Interviewer: The target is phenol hydroxylase from Alphaproteobacteria.

Target sequence: MIDEYDPYDRTLDIPDGRNCARVMGVKRNFFVEFEFVAGDPTLTVELVLPIAAFSEFCTVNDVLMLDSTSEEAHKDYEVLCREHGIVPGRPDELLAR

Starting binder: SEEEIAKKVKNLLKIAFKFIIKSLKEFIKSKDKEALEEYLFKVKIRIKSLTEKFEKIIELFESKIEELKKLVEKGEIDEDELDKILEEVLNQ

Computed backbone of the complex, before any changes:
């Protein structure tokens, strides 16, 4: 029995010219803390938004969701989304065409 | 080009500031001063390559964030003042 996580088969490429967000955590069971990348990996802004505002922000700016900073951050974010009826984005679906 | 990147930086910061203001309006309605302060203190900008063009753009936005922090400390923040500050940023 082999239970492996291969860190080398993760895609680290950020699509050129795409806005991206990486969830860092959830605060007060209401706020999403995240890093935002505006098409250029050299520009990041850390933001905190209420979950509804985060969802709108991602929609308006056509945001591609990157991996969260930790598994706990991802889990907390998914729980928060479920509680608010929001679909958390999945970058892999854009690449799976 | 450096000019195209500077334009992107400016537009990103305008978009980010628009959502900062939207979030502050939500915190005013909830009267959650701790969340308001935590939010303002977590905003940061990381730029891998810094030039004089980026420095001036960052200074503008940092001064506006500092203005907001002062209003929060005084308890003088309201939606009209937020709209005024946002207008000033968007007209850059």

All structures and binding changes here are model predictions, not observations.

Trial 1 is Y39→F/K48→V. Binder Y39 packs against target V48 and hydrogen-bonds to its backbone, while binder K48 pairs backbones with target T42. What happens?

Designer: The pair is predicted to be neutral, so the starting design remains the current lead. F39 loses the hydrogen bond but meets target F31, L49 and P50, and binder V48 rests on target T44. New packing may offset the lost bonds.

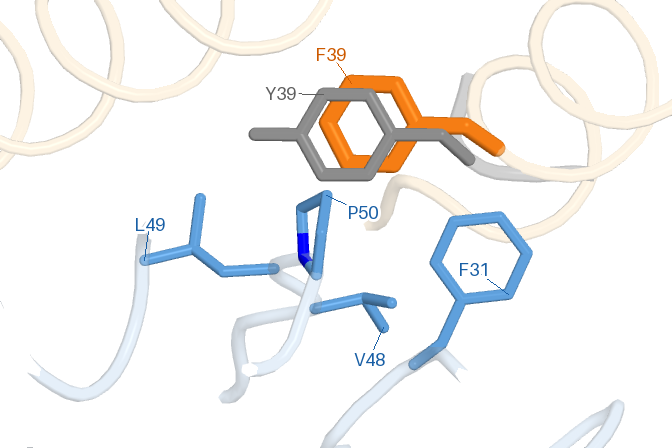
Binder Y39→F by target F31, V48, L49 and P50, with the old side chain gray, the new orange and the target blue. Here and below, any dashes link polar atoms that lie close in one sampled model; only those that persist from model to model count as bonds in the text.

Interviewer: Trial 2 is A16→S, where the binder's alanine only grazes target L47.

Designer: Computed binding holds steady, and the mutation is dropped. Serine packs against target L47, but a small polar group probably gains little from a leucine.

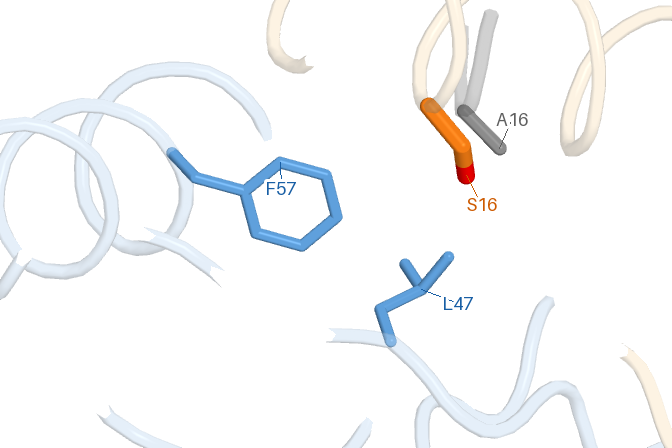
Binder A16→S near target L47 and F57.

Interviewer: What about trial 3, F19→W/A35→H? Binder F19 lies against target L49 and F57, and A35 against target R28.

Designer: Predicted affinity rises, making this the current lead. W19 extends to target E56 and V60 as well, while H35 meets target F30. Both larger rings plausibly cover more hydrophobic surface, though neither can be credited alone.

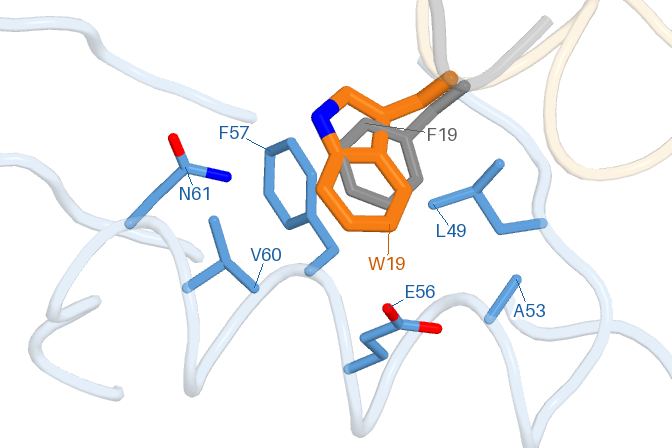
Binder F19→W among target L49, E56, F57 and V60.

Interviewer: Trial 4 is W19→F/R46→I. Binder W19 covers that patch in the first helix, and strand residue R46 packs and pairs backbones with target E46.

Designer: This is predicted to impair binding, so W19 and R46 stay. Both replacements keep the same partners, leaving the loss unexplained by contacts. A smaller ring or the missing positive charge could be responsible.

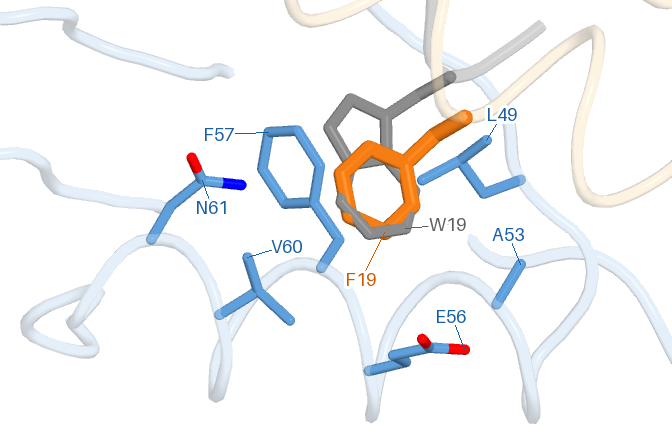
Binder W19→F beside target L49, E56, F57 and V60.

Interviewer: In trial 5, K8→E/K22→H, the binder's lysines form salt bridges with target D40 and E56 respectively, and K8 also touches target L43.

Designer: Predicted affinity barely moves, and the lysines stay. E8 puts like charge near target D40, while H22 hydrogen-bonds to target E56. These salt bridges seem to contribute little.

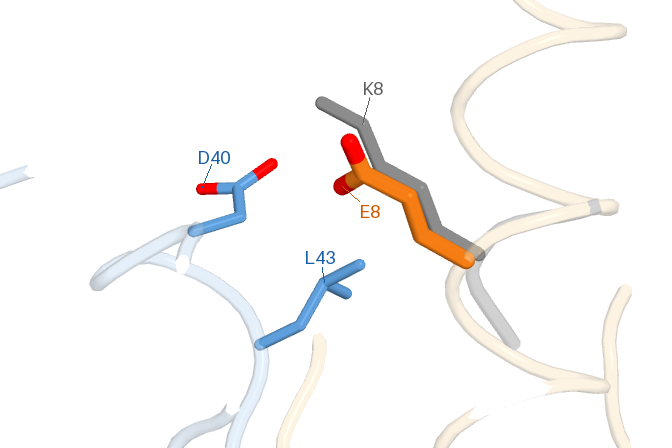
Binder K8→E near target D40 and L43.

Interviewer: Trial 6 is Y39→M/K48→V. Binder Y39 now touches target F31, V48, L49 and P50, with its hydrogen bond intact. Binder K48 bridges to target E35 and pairs backbones with target T44.

Designer: The computed effect is neutral, leaving the current lead in place. The binder shifts: M39 keeps only target F31, and the valine pairs with target T42. Fresh contacts, including binder E34 with target R28, may compensate.

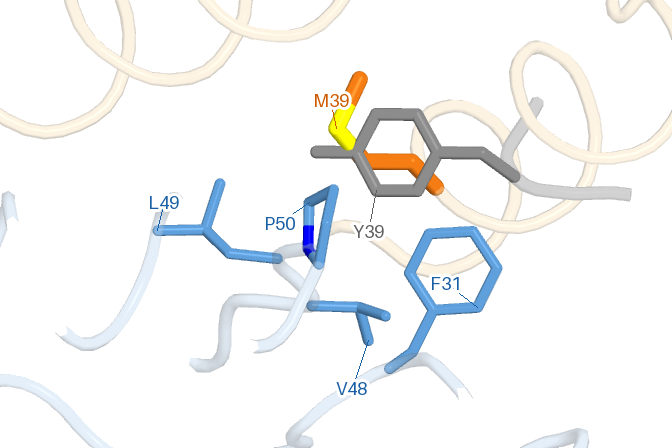
Binder Y39→M near target F31, V48, L49 and P50.

Interviewer: And trial 7, I5→H? The binder's isoleucine just brushes target L43.

Designer: Computed binding is essentially unchanged, so I5 stays. Histidine packs against target L43, apparently too peripheral a contact to matter.

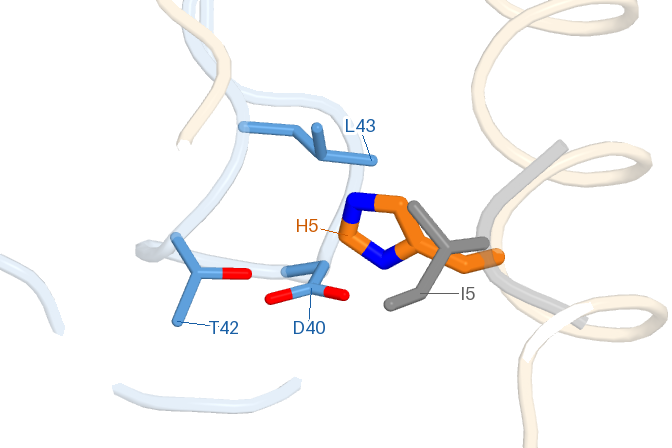
Binder I5→H near target D40, T42 and L43.

Interviewer: Trial 8, K48→P, replaces the binder lysine linked to target E35 and T44.

Designer: It is predicted to be neutral and is not kept. Proline, which lacks a backbone NH, makes no lasting target contact. The binder repositions, bringing its F41 onto target V45 and L47, perhaps balancing the loss.

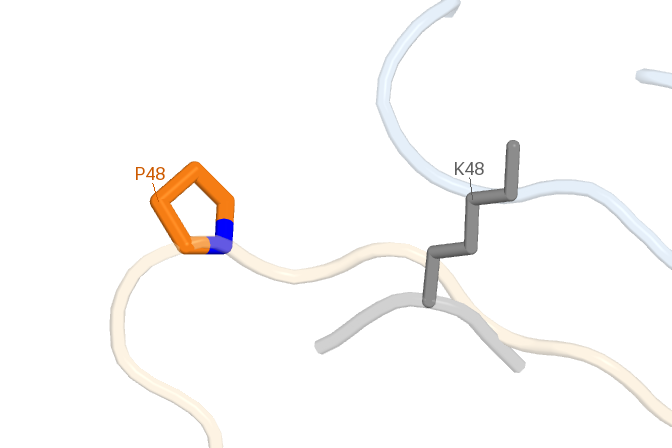
Binder K48→P, with no target residue close enough to draw.

Interviewer: Trial 9 is A16→E/K44→D. Binder A16 sits against target L47, and K44 forms salt bridges with target E33 and E46.

Designer: Computed binding goes down sharply, and both are discarded. E16 still touches target L47, but D44 loses steady contact, and the binder's Y39 and R46 lose hydrogen bonds to the target backbone. Aspartate is probably repelled by the glutamates, though a charge against leucine could also hurt.

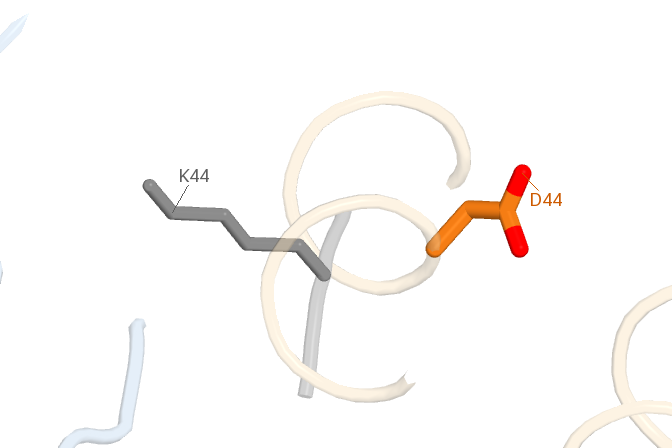
Binder K44→D, with no target residue close enough to draw.

Interviewer: Trial 10 is K8→M/K44→D. Binder K8 contacts target D40 and L43, and K44 has those same salt bridges.

Designer: The pair is predicted to be strongly deleterious and is dropped. No reliable bound arrangement emerges, so contacts cannot be read. K44→D is the likely cause, being shared with the previous trial, although it never appears alone.

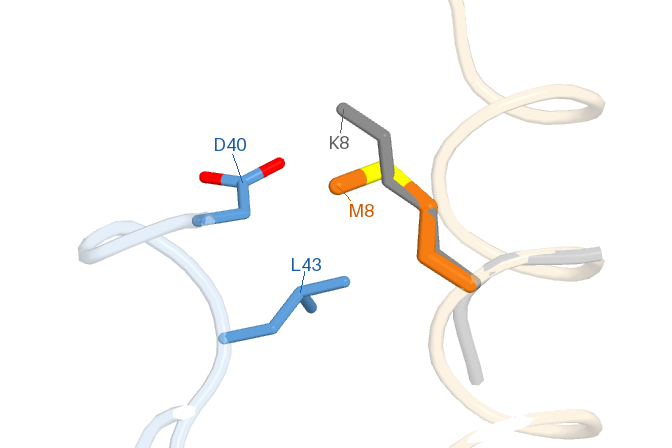
Binder K8→M laid onto the earlier pose, near target D40 and L43.

Interviewer: Trial 11 is L40→P, at a binder loop residue with no stable target contact.

Designer: Predicted affinity rises greatly, and this becomes the current lead. The binder shifts, with P40 nestling against target K27, F31 and V48. Binder L12 gains target T44, and binder F27 gains target F31, although some other packing is lost. Proline restricts the backbone, so it may hold the loop in a shape that fits this surface.

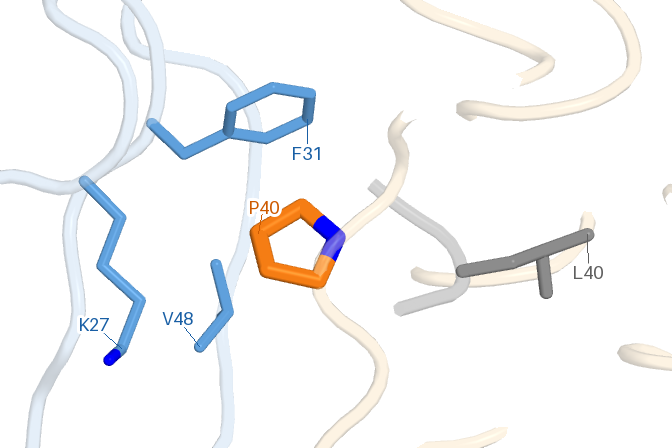
Binder L40→P against target K27, F31 and V48.

Interviewer: In trial 12, S23→E/E38→Y, binder S23 touches target P50. Binder E38 holds target R28 through packing, a salt bridge and a backbone hydrogen bond.

Designer: Computed binding goes down, so neither is kept. Y38 hardly reaches target R28, and E23 lies against nonpolar target L49 and P50. Either the lost charge pairing or the poorly placed carboxylate could explain it.

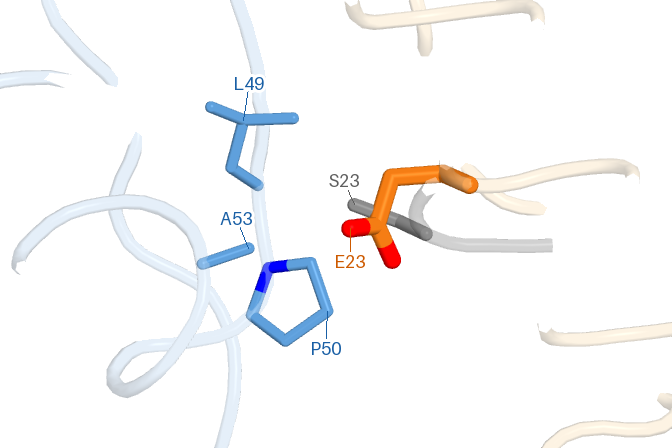
Binder S23→E near target L49, P50 and A53.

Interviewer: Trial 13 is I5→M/R46→K. Binder I5 packs against target L43. Binder R46 bridges to target D3, E35 and E46, touches Y5, pairs backbones with T44 and lies near the target's R10.

Designer: This is predicted to be beneficial and becomes the current lead. M5 keeps target L43, which binder I45 now touches too. K46 retains target E35, T44 and E46, giving up D3 and Y5. Avoiding the positive target R10 may help, but methionine could also contribute.

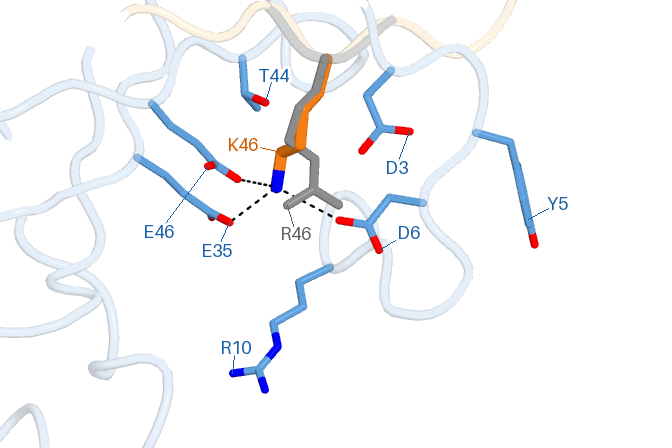
Binder R46→K among target D3, Y5, R10, E35, T44 and E46.

Interviewer: Trial 14 is Y39→W. The binder's tyrosine contacts target F31 and P50 and hydrogen-bonds to the backbone of target V48.

Designer: Predicted affinity falls, so tyrosine stays. W39 keeps the bond and adds packing with target V48 and L49, but binder H35 loses target F31, and binder E38 loses contacts with target R28. The bulkier ring may displace its neighbors.

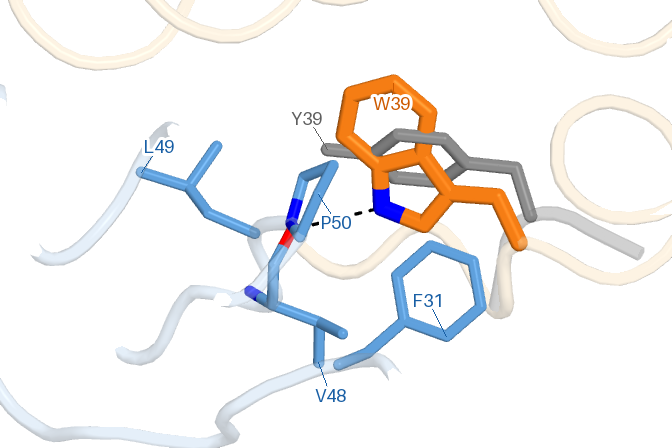
Binder Y39→W by target F31, V48, L49 and P50.

Interviewer: What of trial 15, K42→I? Binder K42 bridges to target E33 and E46 and rests on target V48.

Designer: It is predicted to be neutral and is set aside. Isoleucine packs against target K27, E46 and V48, so hydrophobic contact seems able to replace the salt bridges.

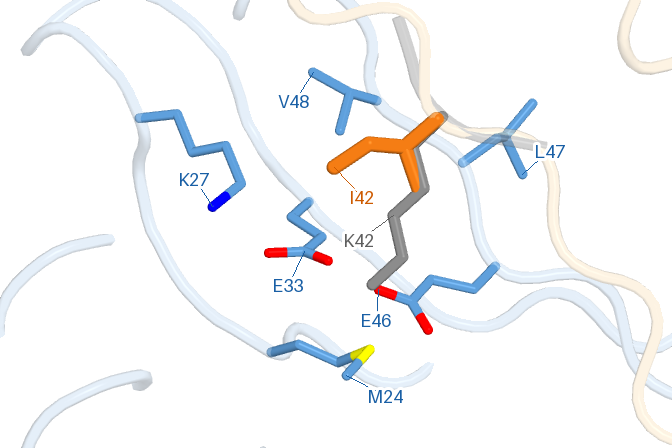
Binder K42→I among target K27, E33, E46 and V48.

Interviewer: Trial 16, F41→L/K42→I, replaces that lysine along with binder F41, which has no persistent target contact.

Designer: Together they are predicted to impair binding, and the current lead stands. I42 packs as before and L41 stays off the target, while binder M5, I15 and F27 lose target contacts. Since K42→I alone is neutral, F41→L is implicated, perhaps because phenylalanine supports the binder's own structure.

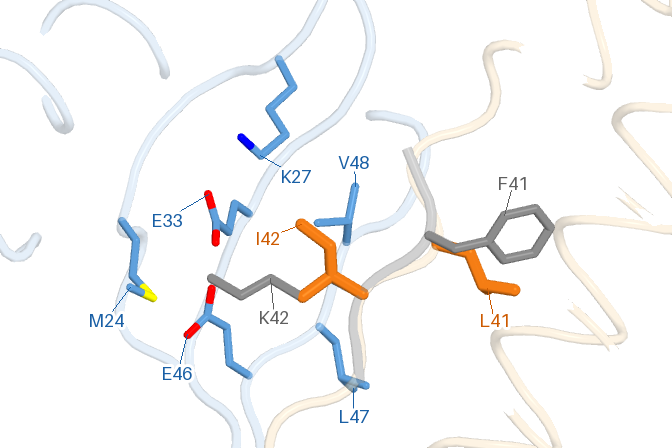
Binder K42→I, from F41→L/K42→I, among target K27, E33, E46 and V48.

Interviewer: Trial 17 is L12→A/Y39→M. Binder L12 packs against target F36, L43, T44 and V45, and Y39 holds target F31, P50 and the V48 backbone.

Designer: Computed binding stays about level, and neither is adopted. A12 only skims its neighbors, and M39 keeps just target F31. The contacts do not explain this tolerance.

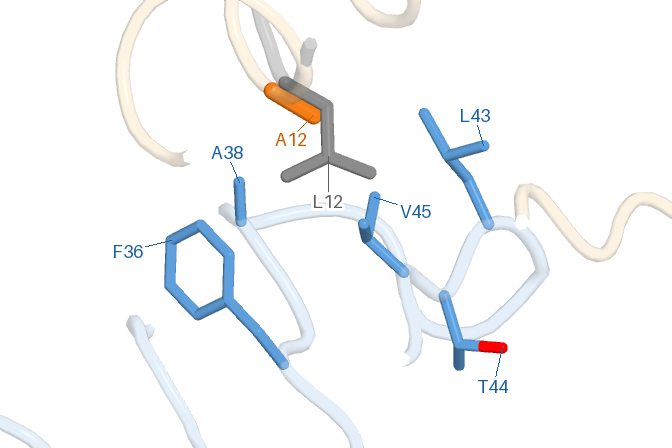
Binder L12→A near target F36, A38, L43, T44 and V45.

Interviewer: Trial 18 is I28→L, in the binder's first helix, without steady target contact.

Designer: It is predicted to be deleterious and is dropped. Leucine makes no lasting contact either, so any explanation is indirect, possibly altered packing within the binder.

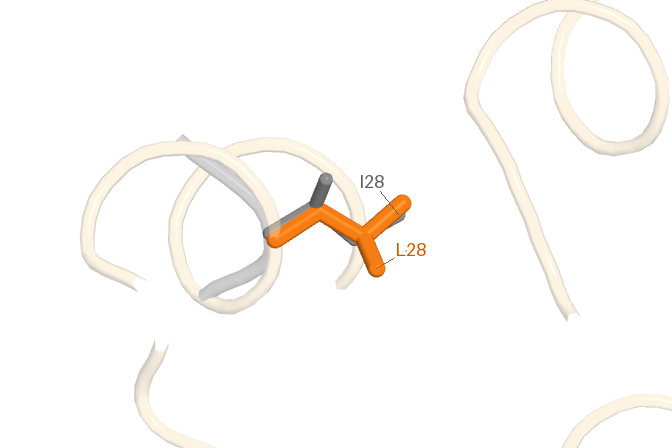
Binder I28→L, with no target residue close enough to draw.

Interviewer: Which design is best overall?

Designer: The one from trial 13, carrying I5→M/F19→W/A35→H/L40→P/R46→K. Its predicted binding is far better than the starting design's, with a confidently modelled interface.

Final binder: SEEEMAKKVKNLLKIAFKWIIKSLKEFIKSKDKEHLEEYPFKVKIKIKSLTEKFEKIIELFESKIEELKKLVEKGEIDEDELDKILEEVLNQ

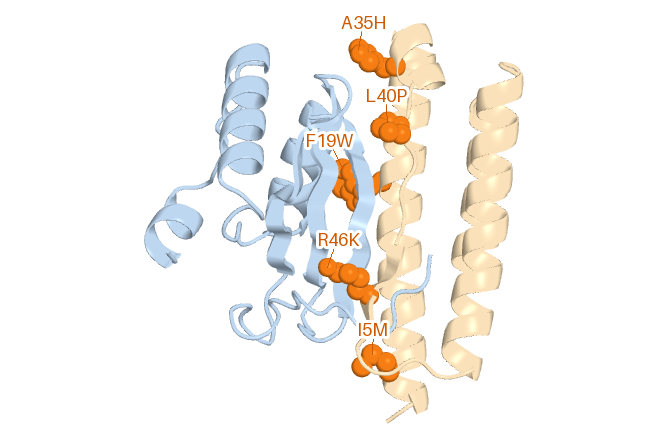
The final complex, with the target pale blue, the binder pale orange and changed side chains as orange spheres.

Interviewer: What does this target want from a binder?

Designer: The predictions favor hydrophobic packing beside a positively charged strand. Binder W19 covers target L49, F57 and V60, while binder F27 and H35 meet target F30 and F31. Proline at binder position 40, against target K27, F31 and V48, gives the clearest single gain. Binder K44 and K46 pair backbones with the target's strand around its acidic E46.

Binder position 39 tolerates phenylalanine or methionine in the combinations tried, and positions 8, 12, 22, 42 and 48 have some latitude. The predictions argue against aspartate at binder position 44, tryptophan at 39 and the S23→E/E38→Y pair. They also favor keeping binder I28 and F41, even though neither steadily touches the target.